The surface this binder covers, on the electron transfer subunit of dihydroorotate dehydrogenase B (NAD(+)) from Bacillota, combines a hydrophobic patch with loops carrying basic and acidic side chains. The 93-residue minibinder lies across it mainly with its second and third helices. All structures and binding effects here are computed rather than measured.

Target: MKYDAQLFTLTKKEEIADGIFDFTVENGAIAQITRPGQFAHILVPGKTLRRPISVCDVQNDALRLVFEVKGDGTRLLSQTQIGQTLDILAPLGHGFSIEKTQRTAFIGGGIGVPPMLLSARQSAHAVAILGFRSKSQVILKEDFEAAGCETIVTTDDGSFGIHGLVTDVLRRRIDDIDAVCACGPIPMLKAVAALAKEYNKPCQVSLEERMGCGVGACLVCACKTRTNNKEDFAHVCKDGPVFHAEEVVW

Starting binder: MGKGAKLILEYVEKANKGEVIPSMDAVDDLVQETKAAVEQDGPYDEEELKLMIETLEALVHLGLANDYNDATEEKKQEIMDRINALAEKLKKV

The first mutant is Ala26→Pro/His61→Gly/Tyr68→Leu, and its predicted affinity is lower than the start's. In the start, binder His61 rests against target Glu209 and binder Tyr68 against target Lys70, while Ala26 has no steady partner. The mutant cannot be placed reliably. Proline and glycine both tend to destabilize helices, but no single swap can be blamed.

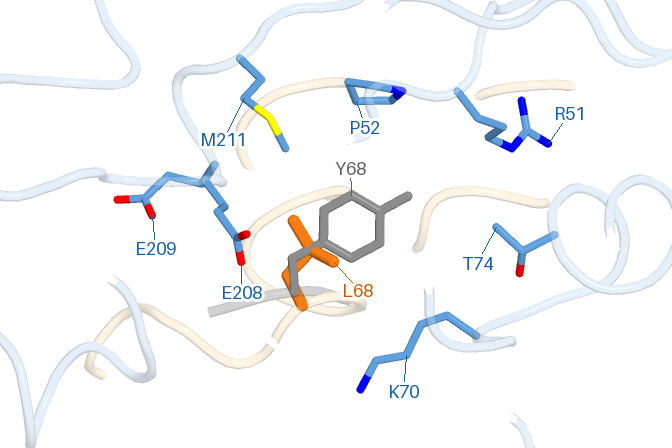
Tyr68→Leu is overlaid on the earlier pose near target Pro52, Lys70 and Glu208, with the old side chain gray, the new one orange and target residues blue. Dashes in these pictures mark polar contacts in a single prediction; the text counts only contacts that most of the models share.

According to the structural model, Tyr44→Asn/His61→Lys/Asn69→Glu decreases binding relative to the start. Binder Tyr44 originally shares a backbone hydrogen bond with target Lys224, and binder His61 and Asn69 touch target Glu209 and Glu208, respectively. A new glutamate might be repelled by that acidic pair, though the mutant's position is uncertain.

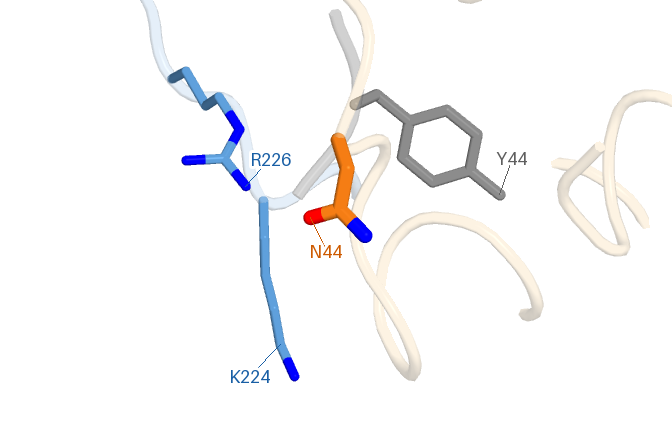
Tyr44→Asn is overlaid on the earlier pose beside target Lys224 and Arg226.

Following Pro43→Ser alone, predicted binding is reduced, so the start remains the best design so far. The proline sits in a binder loop against target Thr225 and Arg226. Serine gives no dependable pose; in this background it may leave the loop too flexible.

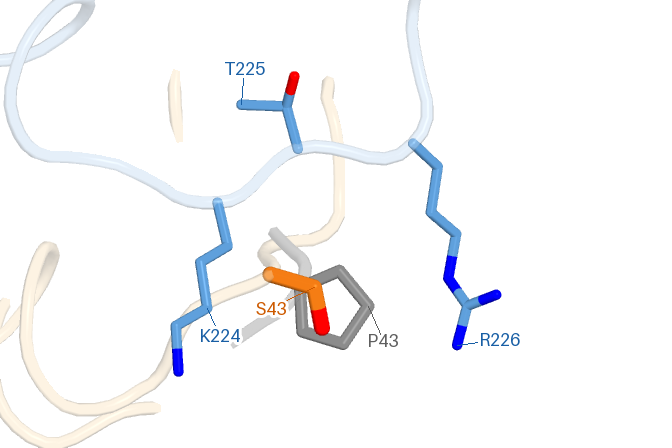
Pro43→Ser is overlaid on the earlier pose near target Lys224, Thr225 and Arg226.

Predicted affinity after Met24→Leu is greatly improved. On the binder's second helix, methionine only grazes target Leu49, Arg50 and Arg51, whereas leucine settles against Arg51. Its branched, less flexible side chain probably fits the arginine's aliphatic stem better. Elsewhere, binder Val60 shifts from target Cys213 to Gly212, and binder Val31 and Lys35 lose touch with target Val215 and Cys218. This becomes the best design so far.

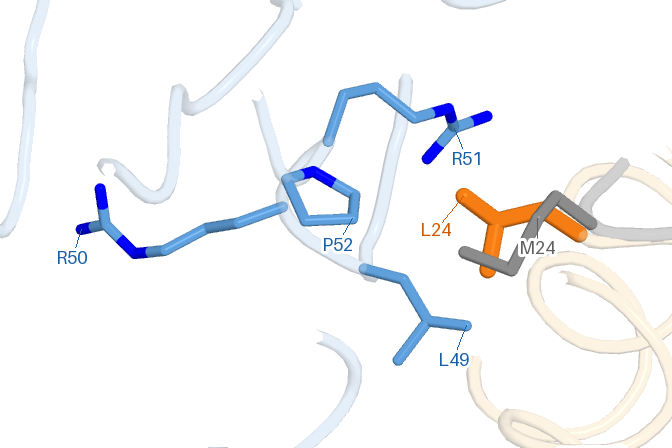
Met24→Leu is shown with target Leu49, Arg50, Arg51 and Pro52.

In the model, adding Pro43→Ser/His61→Arg/Asp70→Ser increases binding. Binder Arg61 keeps histidine's contacts with target Glu209 and Arg210 and adds a salt bridge to Glu209, despite the like charge of Arg210 nearby. Binder Asp70 touches target Pro185 but puts a negative charge near target Glu208 and Glu209; serine instead rests on Glu208 and hydrogen bonds to the backbone and side chain of Glu209.

Binder Ser43 keeps only target Thr225, and the neighboring binder Tyr44 and Asp45 lose their bonds to target Lys224 and Arg226. Since Pro43→Ser alone is unfavorable in the start, the gain plausibly comes from better charge matching at the acidic loop. All three swaps are carried forward with Leu24.

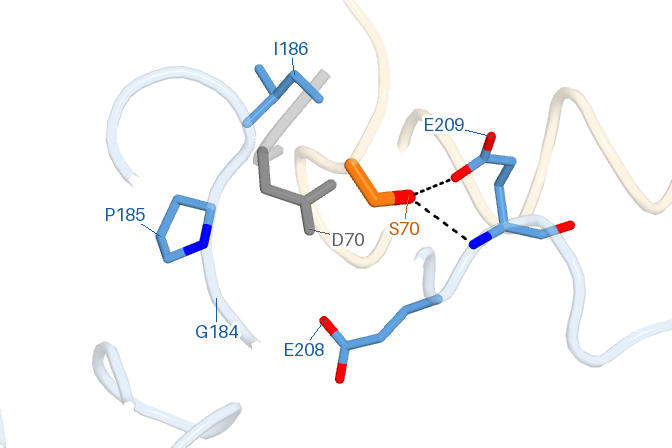
Asp70→Ser is shown with target Pro185, Ile186, Glu208 and Glu209.

Following Glu46→Trp/Val60→His/Thr72→Phe, computed binding is sharply reduced. Beforehand, binder Glu46 only brushes target Asn229, binder Val60 fits against target Leu49 and Gly212, and binder Thr72 hydrogen bonds to the backbone of target Trp250. No reliable pose emerges. All three replacements are bulkier, and phenylalanine has no hydroxyl, so crowding or a lost hydrogen bond could be responsible.

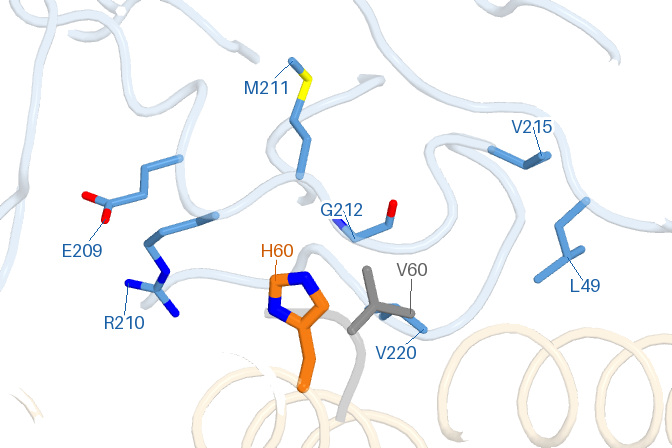
Val60→His is shown among target Leu49, Gly212 and Val215.

Expected affinity after Glu57→Ile is much lower. The glutamate, on the binder's third helix, lies against target Val215. A hydrophobic residue might seem a natural partner for valine, yet the mutant has no convincing placement. Perhaps isoleucine, branching close to the backbone, has the wrong shape for this spot.

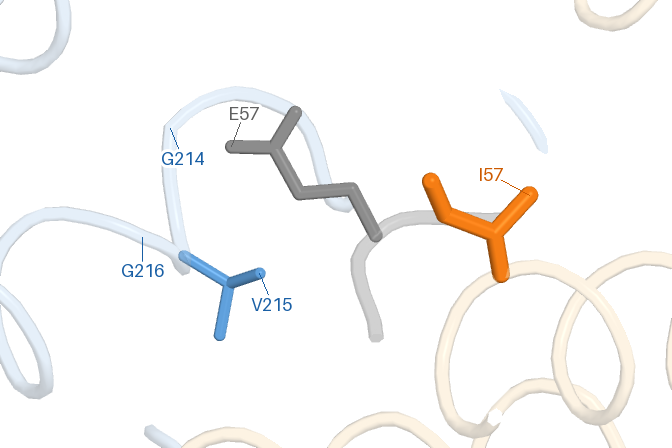
Glu57→Ile is overlaid on the earlier pose beside target Gly214, Val215 and Gly216.

The model has Glu57→Gly/Leu64→Tyr/Ser70→Thr greatly decreasing binding. Glycine gives up the contact with target Val215, and threonine loses serine's hydrogen bonds to target Glu209. Tyrosine keeps leucine's contacts with target Pro52 and Glu209 and also reaches Glu208 and Met211, but binder Asp67 loses its backbone hydrogen bond to target Lys70. The larger ring's reach apparently does not make up for these losses.

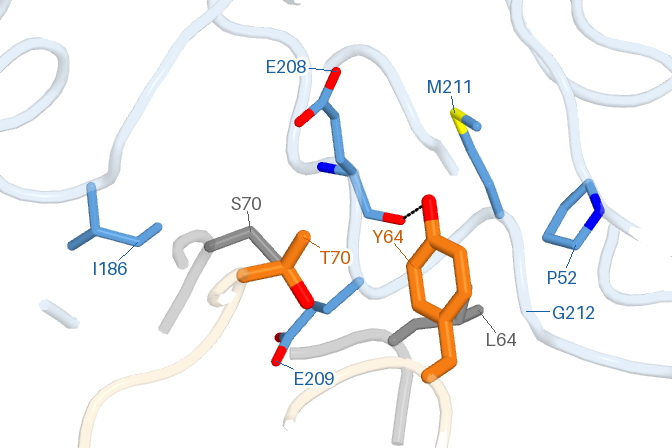
Leu64→Tyr/Ser70→Thr is shown with target Pro52, Ile186, Glu208, Glu209 and Met211.

Following Glu57→Gln, predicted binding is essentially unaltered, and the swap is not kept. Glutamine lies against target Val215 just as glutamate does, and binder Leu24 picks up a contact with target Leu49. Set beside the isoleucine result, this suggests that a long, flexible side chain with a polar tip matters more here than the charge.

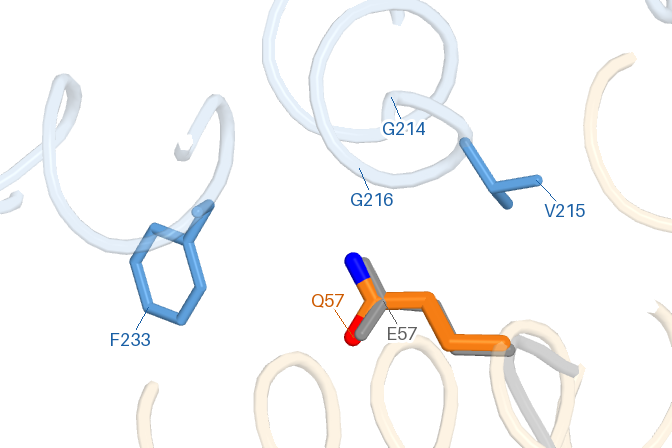
Glu57→Gln is shown near target Val215, Gly216 and Phe233.

Modelled affinity after Thr34→Asn/Arg61→Pro/Lys75→Thr is greatly reduced. The original residues supply a contact with target Leu219, the salt bridge to target Glu209 and a hydrogen bond to the backbone of target Val249, respectively. The mutant's pose is unresolved. Proline within the third helix is a likely culprit, though the other swaps may contribute.

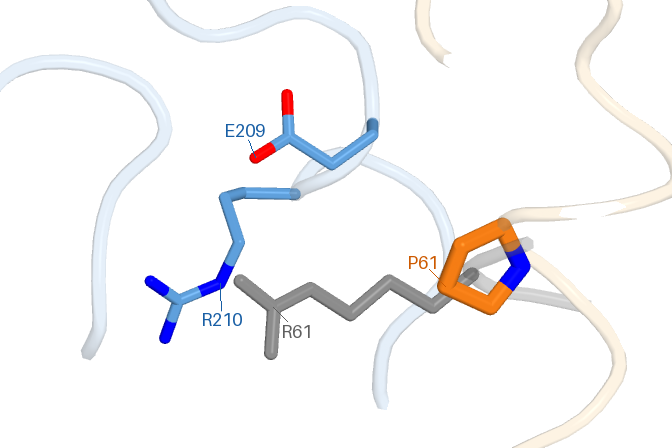
Arg61→Pro is overlaid on the earlier pose beside target Glu209 and Arg210.

According to the model, Arg61→Ala alone strongly decreases binding. Alanine makes no steady contact where arginine reaches target Glu209 and Arg210. Binder Leu24, Asp28 and Ala65 also lose packing against target Pro52, Arg51 and Glu209, respectively. Because alanine suits helices, the cost probably reflects the missing reach and salt bridge rather than a damaged fold.

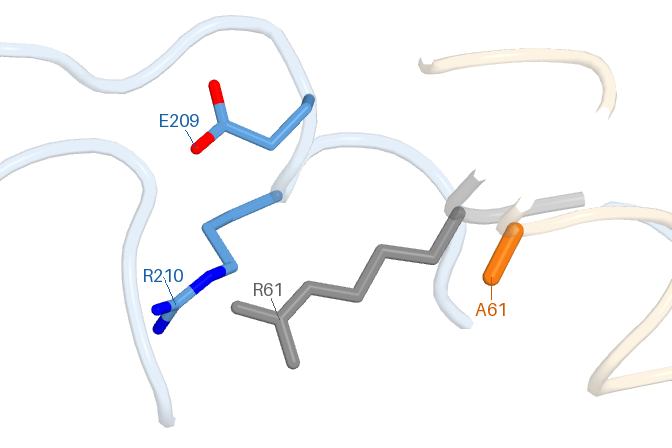
Arg61→Ala is shown with target Glu209 and Arg210.

Following Leu24→Glu, predicted binding falls steeply. In the best design so far, this leucine nestles against target Arg51 and Pro52. Glutamate could in principle pair with the arginine, but no trustworthy pose results. Binder Asp25 and Asp28 already form salt bridges to that residue, so another acid may crowd like charges together while sacrificing nonpolar contact.

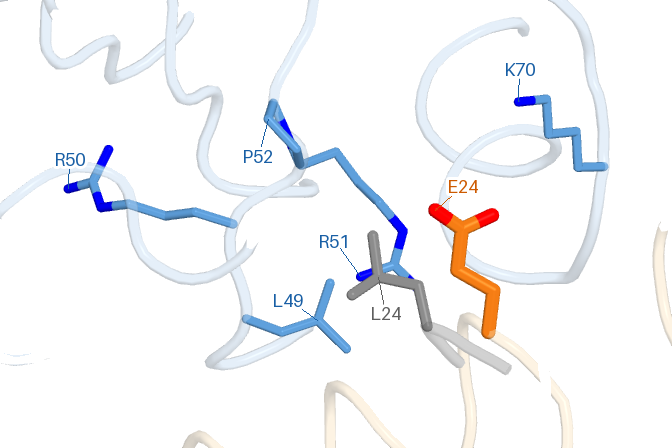
Leu24→Glu is shown near target Leu49, Arg51, Pro52 and Lys70.

Computed affinity after Gly42→His/Glu57→Tyr/Leu64→Lys is far lower. Binder Gly42 only skims target Lys224 and Thr225, while binder Glu57 meets target Val215 and binder Leu64 meets target Pro52 and Glu209. Tyrosine may be too bulky at position 57, but without a credible pose the contacts cannot settle the cause.

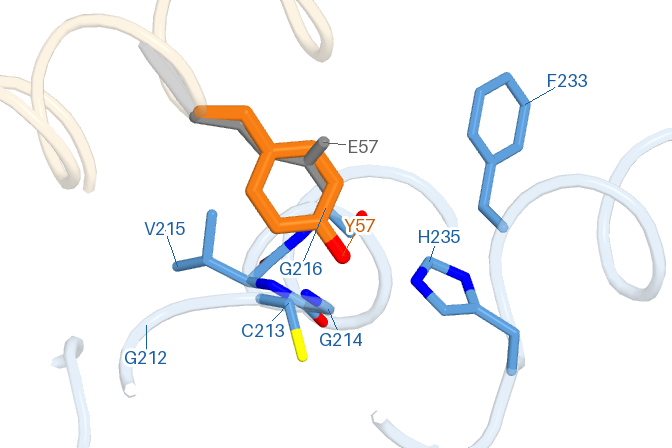
Glu57→Tyr is overlaid on the earlier pose near target Val215, Phe233 and His235.

In the model, Glu39→Leu/Gly42→Ser/Tyr68→Glu greatly decreases binding. Before the swaps, binder Glu39 touches target Ala222, and binder Tyr68 lies against target Lys70, Ile111 and Glu208 while hydrogen bonding to the backbone of target Pro52. The mutant cannot be positioned with confidence. Trading that ring for an acid near Glu208 is a plausible cause, though it is not tested alone.

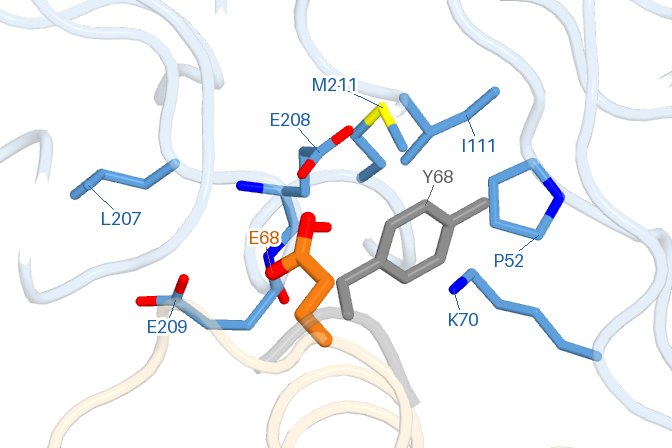
Tyr68→Glu is overlaid on the earlier pose among target Pro52, Lys70, Ile111 and Glu208.

The best design overall carries Met24→Leu/Pro43→Ser/His61→Arg/Asp70→Ser. It has a confidently modelled interface and is predicted to bind far better than the start.

Final binder: MGKGAKLILEYVEKANKGEVIPSLDAVDDLVQETKAAVEQDGSYDEEELKLMIETLEALVRLGLANDYNSATEEKKQEIMDRINALAEKLKKV

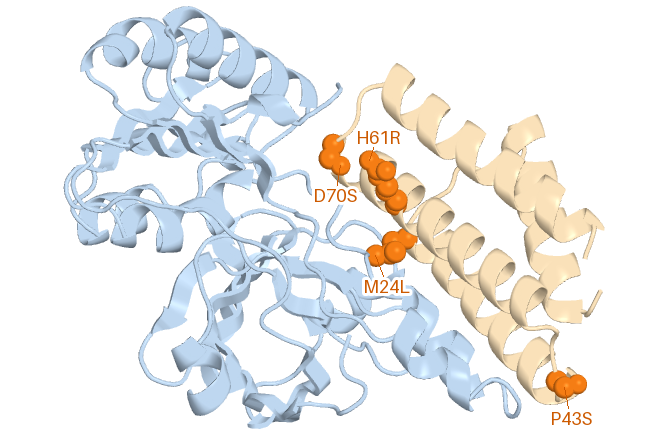
The final complex shows the target in pale blue and the binder in pale orange, with side chains that differ from the start as orange spheres.

For this target, the predictions favor leucine at binder position 24 against target Arg51 and Pro52, with binder Asp25 and Asp28 supplying the salt bridges. At the target's acidic Glu208 and Glu209, they favor arginine at binder position 61, alongside a small, neutral hydrogen bonder, serine, at 70. Binder position 57 accepts glutamate or glutamine against target Val215.

Binder Val27, Val31, Ile53, Val60 and Leu64 provide nonpolar contact, and Tyr68 adds a ring and a hydrogen bond, although none is tested alone. Ser43 may simply be a passenger. The predictions argue most directly against an acid at 24, isoleucine at 57 and alanine at 61. More tentatively, they discourage acids facing the acidic loop, bulky replacements at snug sites, and proline or glycine within the binding helices.